Biochemist: The target is a bacterial DNA-binding regulator of the MarR family: MVKERFLPVLRELARCYQAFELHSGRHIRSLGLTSAQFDIIATLGNTPGMCCGELGEKTLITKGTLTGVIDRLESKALVERETALHDRRSVFVKLTPAGEQLFEQVFPAHLAFIRQGFASFTDDELSAIQNMLIRLREAFIQEEKDPS

The starting design is a 90-residue minibinder: SEQDARENLEDLRDIGINLIKVFINRSLDQIEEDPSPETRKKLKKALFEKVRPLARAHAAWLSKVSGVSEDKLFDIVWGELSAFFFKQAQ

The two are predicted to dock like this:
């Protein structure tokens, strides 16, 4: 069997993603939140709110999980639901004043924590990593459009 | 070559292990949404019982593509995943 040169690339991609989620998640938990709660708060921060469909797309949380996390945040008085005036099937979700205050506290703290992991990288190195990841993502998207 | 096949197997094994670790982390994060300590404990136990068949399925697939014993591969995969689970679920 010939060595598959792309397998080490996929291995490091999987390892990097797992390492980032563990590192980020540990810090988010120290701020009193689950990762899903933080993702919703961060996505809604500095917006007037958005419908659940848009929120689901922007947070990458599955539809089945999203409703439960919103319920939890609402029970904590951090978000609130509103029925859209012109579409009663649309549920609009926004941060409460307490939710906005929490966002202003936790988002900068988490960003500063994550920034530390990049301290040894130059701007050129970060650009190179970003560009290669974009190329890889686009290659996968192309294969989905033309699988035959 | 045999060296190439061994390297491919190790890569495939670790890819699957790390993707299952992501599943474990996301599942534990979701379990922490539940306010009841008793319910969280039950859900963590149920999650642990789901990880073992995932480890077996991954080992079975690795065995088919490599010819290495499924039980031997399972011991490696399950050993890493069970250790990871207990560290994270505390």
């Amino acid at each position: 069997m010939v060595k598959e040169r792309f397998l080490p690339v996929l291995r490091e991609l999987a390892r990097c993603y797992q390492a980032f989620e563990l590192h980020s998640g540990r810090h988010i938990r120290s701020l009193g939140l689950t990762s899903a709660q933080f993702d919703i708060i961060a996505t809604l921060g500095n917006t007037p709110g958005m419908c659940c469909g848009e929120l689901g797309e922007k947070t990458l949380i599955t539809k089945g999980t999203l409703t439960g996390v919103i319920d939890r945040l609402e029970s904590k008085a951090l978000v609130e639901r509103e029925t859209a005036l012109h579409d009663r099937r649309s549920v609009f979700v926004k941060l409460t004043p307490a939710g906005e205050q929490l966002f202003e506290q936790v988002f900068p703290a988490h960003l500063a924590f994550i920034r530390q992991g990049f301290a040894s990288f130059t701007d050129d190195e970060l650009s190179a990593i970003q560009n290669m990841l974009i190329r890889l993502r686009e290659a996968f998207i192309q294969e989905e459009k033309d699988p035959s | 070559s045999e060296q190439d096949a061994r390297e491919n197997l190790e890569d495939l094994r670790d890819i699957g292990i790390n993707l299952i670790k992501v599943f474990i982390n996301r599942s534990l994060d979701q379990i922490e949404e539940d306010p009841s300590p008793e319910t969280r404990k039950k859900l963590k136990k149920a999650l642990f019982e789901k990880v073992r068949p995932l480890a077996r399925a991954h080992a079975a697939w690795l065995s088919k593509v490599s010819g290495v014993s499924e039980d031997k591969l399972f011991d490696i995969v399950w050993g890493e995943l069970s250790a990871f689970f207990f560290k994270q679920a505390q």

Where do they meet?

Structural biologist: Mostly along the binder's first helix. It runs from the target's N-terminus past Leu7, Arg11, Arg15 and Gln18, and the loop after it reaches the target's Thr34, Gln37 and Arg72. Every structure and outcome here comes from a prediction model's assessment of the interface, with nothing measured in a lab. Each round swaps binder residues in the template, the best design so far.

Biochemist: What about arginine in place of Leu19, with aspartate in place of Glu32?

Structural biologist: The calculation disfavors the pair. Leu19 only grazes the target's Ala14, and Glu32 its Thr34, yet the variant can't be placed reliably. Such faint contacts don't explain the loss.

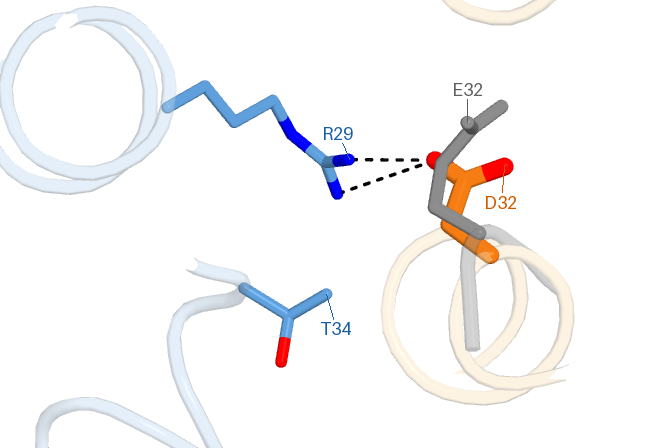
Aspartate in place of Glu32 near the target's Arg29 and Thr34, with the old side chain gray, the new one orange and target residues blue. Only one of the repeated predictions is pictured each time, with dashes for its possible hydrogen bonds; the text goes by what most predictions agree on, which may be fewer bonds.

Biochemist: Leucine in place of Lys21?

Structural biologist: A predicted loss. Lys21 rests against the target's Gln18, and with leucine the model finds no convincing arrangement. A branched side chain may fit there less well than a long, flexible one.

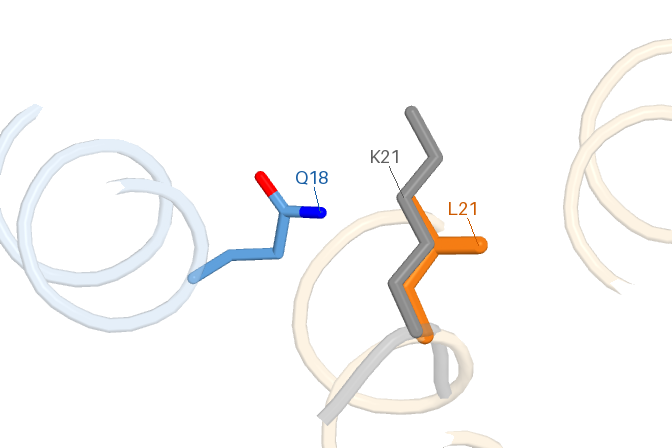
Leucine in place of Lys21, beside the target's Gln18.

Biochemist: Aspartate in place of Glu33?

Structural biologist: That comes out ahead in the prediction and becomes the template. Glu33 hydrogen-bonds to the target's Thr34 and Gln37, touches Val69, and bonds through its backbone to Arg72. Aspartate gives up Val69 and the Thr34 hydrogen bond, though it still touches Thr34, and it adds salt bridges to Arg72 and Lys76. Being one carbon shorter seems to put the charge where those basic residues can reach it. Elsewhere, the binder's Asn18 picks up the target's Gln18, while Asp29 loosens its hold on the target's Ser35 and Ala36.

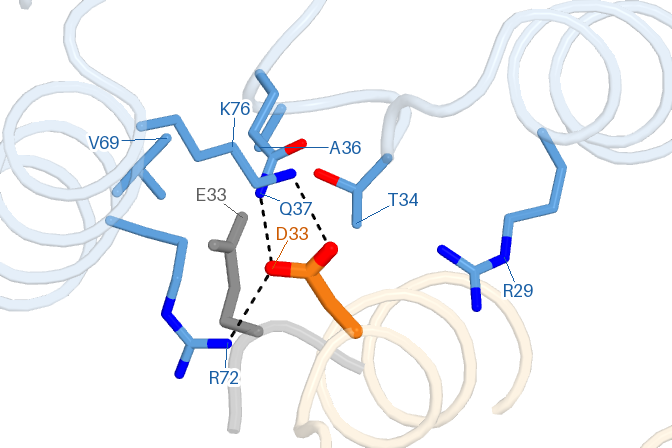
Aspartate in place of Glu33, among the target's Thr34, Gln37, Val69, Arg72 and Lys76.

Biochemist: And aspartate in place of Glu7?

Structural biologist: The prediction is essentially unchanged, so the template keeps Glu7. Either acid forms a salt bridge with the target's Lys3, whose flexibility probably accommodates both lengths.

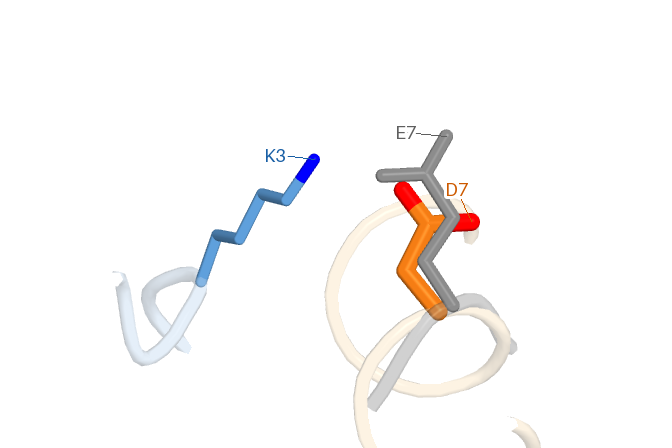
Aspartate in place of Glu7, next to the target's Lys3.

Biochemist: Serine in place of Asp33?

Structural biologist: A large predicted loss, leaving no trustworthy model of the complex. Serine is small and polar but uncharged, so it can't form salt bridges with the target's Arg72 and Lys76. That suggests shortness alone isn't enough.

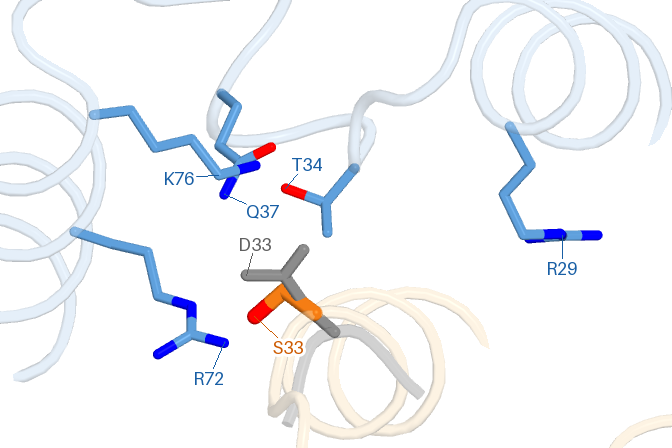
Serine in place of Asp33, with the target's Thr34, Gln37, Arg72 and Lys76.

Biochemist: Histidine in place of Asn18, plus tyrosine in place of Arg26?

Structural biologist: Together they come out behind in the prediction. Histidine keeps asparagine's contacts with the target's Ala14, Arg15 and Gln18, and adds a hydrogen bond to Gln18. Tyrosine trades arginine's salt bridge with the target's Glu21 for contact with Ala36, and the binder's Asp14 loses its bridge to Arg15. The lost charge pairs may outweigh the new bond, but the swaps can't be judged separately.

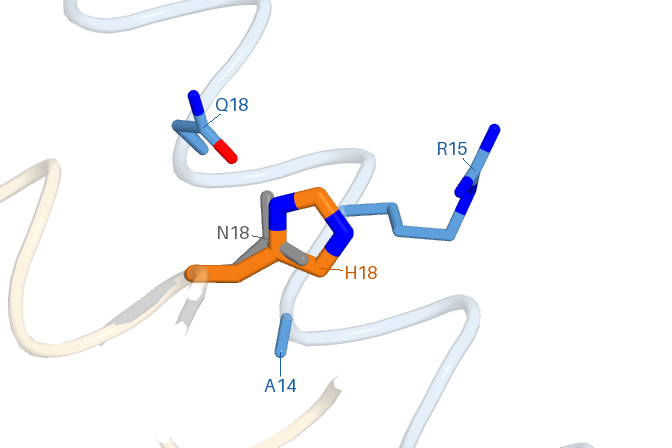
Histidine in place of Asn18, by the target's Ala14, Arg15 and Gln18.

Biochemist: Leucine in place of Gln30, and glutamine in place of Asp33?

Structural biologist: Strongly disfavored by the calculation, with the binder's placement left uncertain. Gln30 only brushes the target's Thr34, Thr65 and Val69. Glutamine at 33 can hydrogen-bond but has no charge for Arg72 and Lys76, which echoes the serine result, though leucine may contribute.

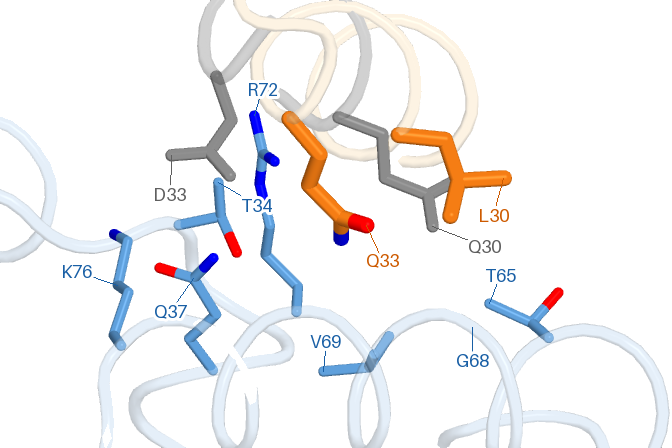
Leucine in place of Gln30 and glutamine in place of Asp33, near the target's Thr34, Thr65, Val69, Arg72 and Lys76.

Biochemist: Serine in place of Asn8?

Structural biologist: It falls far behind in the prediction. Asn8 hydrogen-bonds to the backbone of the target's Val2 and Glu4 and lies against Glu4 and Leu7, while the serine variant yields no dependable complex. An amide can both donate and accept hydrogen bonds, and the shorter hydroxyl probably can't span the same backbone groups.

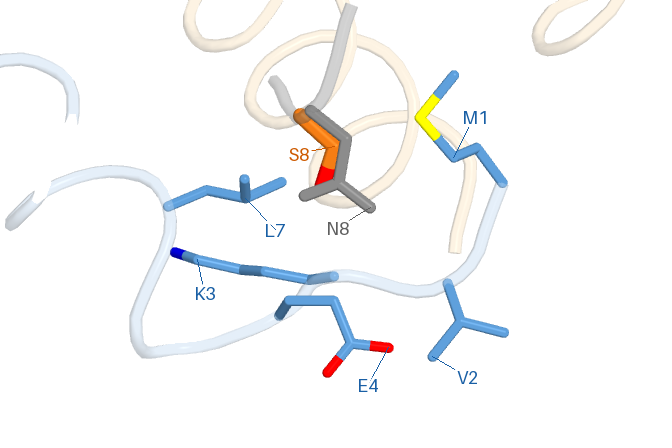
Serine in place of Asn8, alongside the target's Val2, Glu4 and Leu7.

Biochemist: Aspartate in place of Glu10, with tryptophan in place of Glu32?

Structural biologist: A large predicted gain, and both swaps enter the template. Either acid at 10 just skims the target's Arg11. Glu32 offers a backbone hydrogen bond to the target's Arg29, whereas tryptophan lies against the target's Arg29, Leu33 and Thr34. The binder's Asp29 also regains its packing with Ser35, while Asn18 lets go of Gln18. The broad ring covering more surface is the likelier cause, although neither swap appears alone.

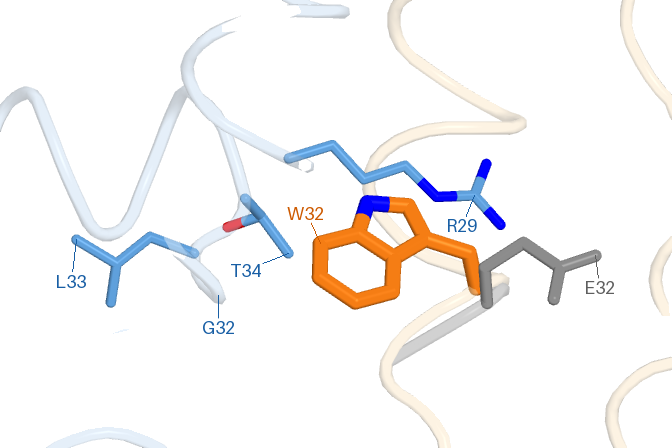
Tryptophan in place of Glu32, with the target's Arg29, Leu33 and Thr34.

Biochemist: Glutamate in place of Asp4, and alanine in place of Asp10?

Structural biologist: The pair is disfavored by the calculation. Position 4 touches the target's Lys3 either way, and alanine drops the faint contact with Arg11. The binder's Asn8 even gains contact with Lys3, and Asp29 a hydrogen bond to Ala36. Removing an acid near Arg11 might matter, but the contacts give no clear answer.

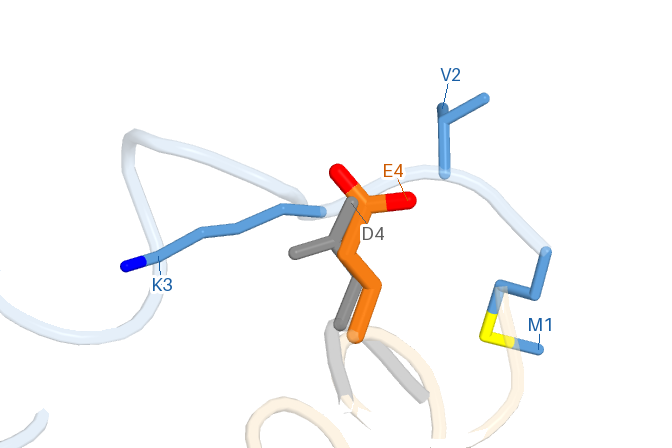
Glutamate in place of Asp4, near the target's Met1, Val2 and Lys3.

Biochemist: Methionine in place of Gln88?

Structural biologist: That is a predicted loss. Gln88, on the binder's third helix, hydrogen-bonds to the target's Arg26, while methionine leans on Leu22 instead. The binder's Asp33 gains packing with Arg72, and Asp29 loses it with Ser35. The hydrophobic contact apparently doesn't repay what is given up.

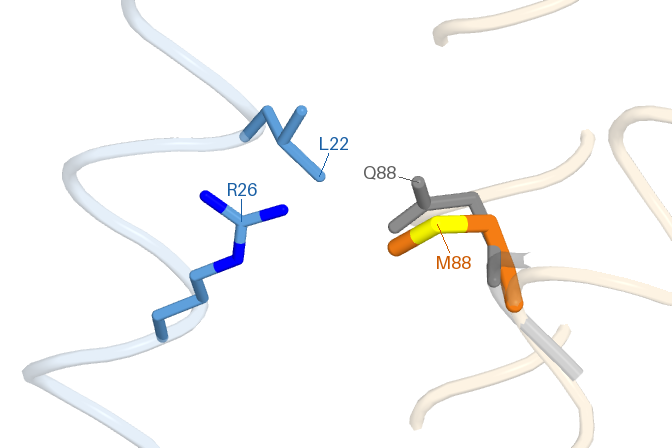
Methionine in place of Gln88, near the target's Leu22 and Arg26.

Biochemist: Leucine in place of Asp14, with alanine in place of Asp33?

Structural biologist: They come out far behind in the prediction, with no credible docking. Asp14 forms salt bridges with the target's Arg11 and Arg15, as Asp33 does with Arg72 and Lys76. Nonpolar side chains can supply none of these, though Asp14's share of the loss is unknown.

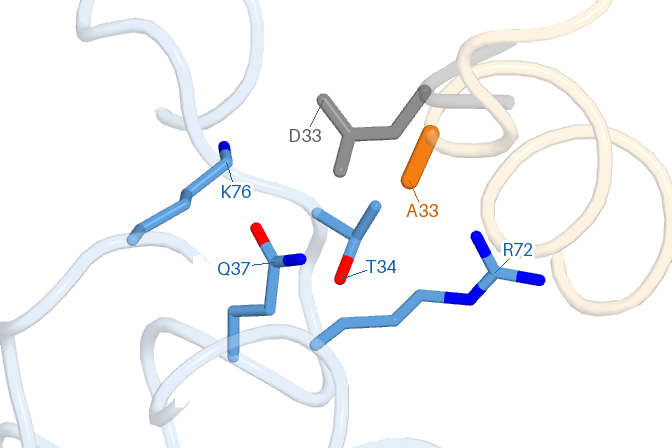
Alanine in place of Asp33, with the target's Thr34, Gln37, Arg72 and Lys76.

Biochemist: Tyrosine in place of Asp29, and leucine in place of Phe84?

Structural biologist: The calculation disfavors that heavily, and the model can't settle on a complex. Asp29 sits against the target's Thr34 and Ser35, hydrogen-bonding to the Ser35 backbone, and Phe84 rests on its Gln18. Tyrosine may be too bulky for the first spot, or leucine too small for the second.

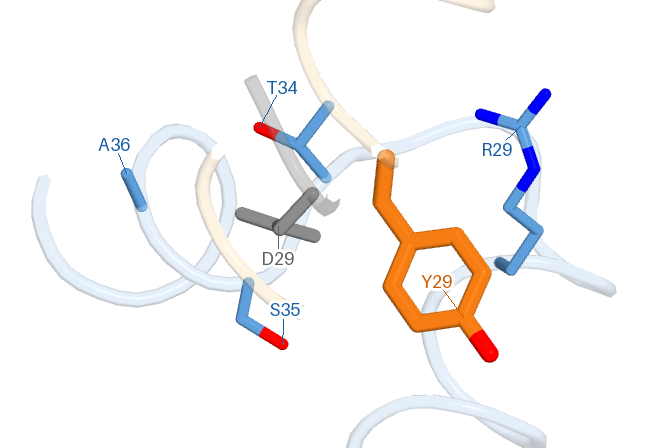
Tyrosine in place of Asp29, by the target's Thr34, Ser35 and Ala36.

Biochemist: Methionine in place of Lys21, with leucine in place of Asp34?

Structural biologist: This pair is favored by the calculation and joins the template. Methionine lies against the target's Gln18 as lysine does, and neither residue at 34 keeps steady contact with the target. The binder's Gln88 newly touches Leu22. Methionine is unbranched like lysine, which could explain why it is accepted at 21 when leucine isn't, but the gain can't be assigned to either swap.

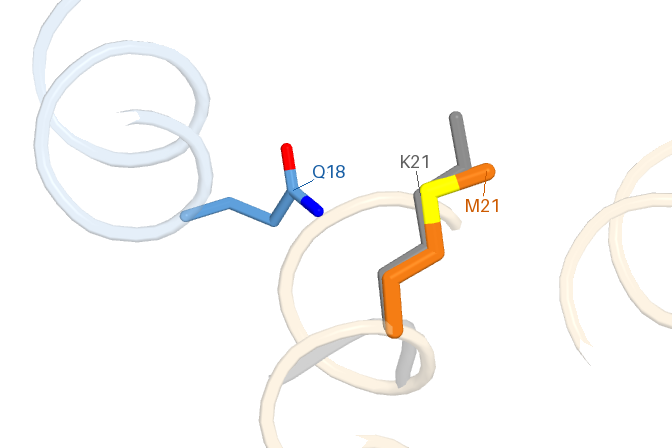
Methionine in place of Lys21, beside the target's Gln18.

Biochemist: Threonine in place of Glu7, and tryptophan in place of Asp10?

Structural biologist: The predicted loss is large. Glu7's salt bridge with the target's Lys3 dwindles to a light touch, tryptophan loses aspartate's marginal contact with Arg11, and the binder's Gln88 leaves Leu22. Stripping acids from beside these basic residues is a plausible cause.

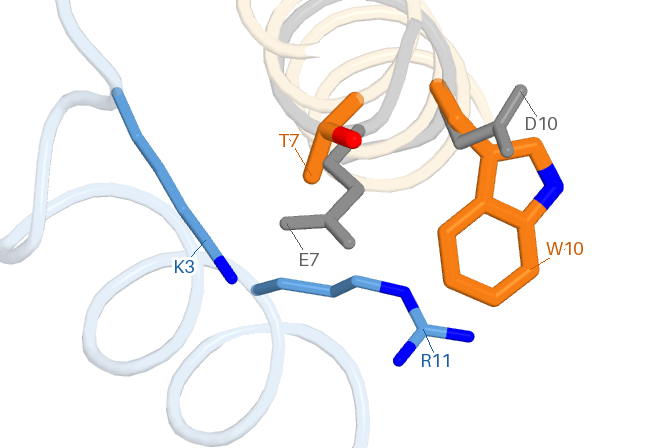
Threonine in place of Glu7 and tryptophan in place of Asp10, with the target's Lys3 and Arg11.

Biochemist: Valine in place of Leu19, plus arginine in place of Pro35?

Structural biologist: That comes out behind in the prediction. Valine loses leucine's slight contact with the target's Ala14. Pro35 grazes the target's Arg72, and arginine puts a like charge beside it. Repulsion may contribute, although the binder's Lys87 no longer sits close to the target's Arg26, and Asp29 gains a hydrogen bond to Ala36.

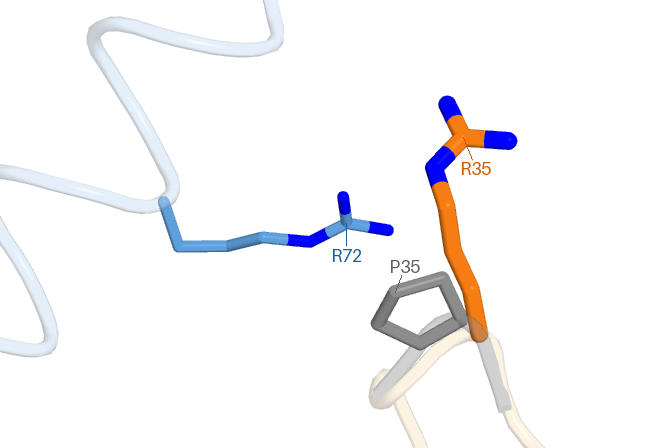
Arginine in place of Pro35, near the target's Arg72.

Biochemist: Which design is best overall?

Structural biologist: The one carrying Asp10, Met21, Trp32, Asp33 and Leu34. It comes out far ahead of the start, with a confidently predicted interface: SEQDARENLDDLRDIGINLIMVFINRSLDQIWDLPSPETRKKLKKALFEKVRPLARAHAAWLSKVSGVSEDKLFDIVWGELSAFFFKQAQ

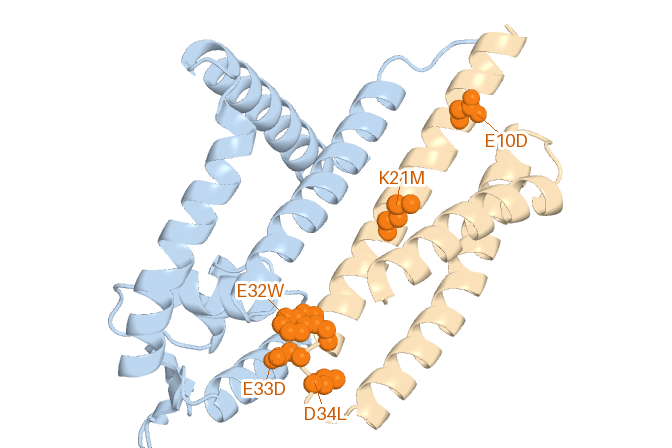
The final complex, with the target pale blue, the binder pale orange and side chains that differ from the start as orange spheres.

Biochemist: So what does this target want from a binder?

Structural biologist: The predictions favor acids facing its basic residues: aspartate at 33 for Arg72 and Lys76, either acid at 7 for Lys3, and aspartates at 11 and 14 around Arg11 and Arg15. They favor asparagine at 8 for the target's N-terminal backbone, and glutamine over methionine at 88. The binder's Leu12, Ile15 and Val22 supply nonpolar contact along the helix, though none is varied here.

More tentatively, since the evidence comes from paired swaps, they favor tryptophan at 32, an unbranched side chain at 21, an acid at 10, aspartate at 29, and arginine at 26 for the target's Glu21. The things to avoid are an uncharged residue at 33, serine at 8, leucine at 21 and, probably, positive charge beside the target's Arg72.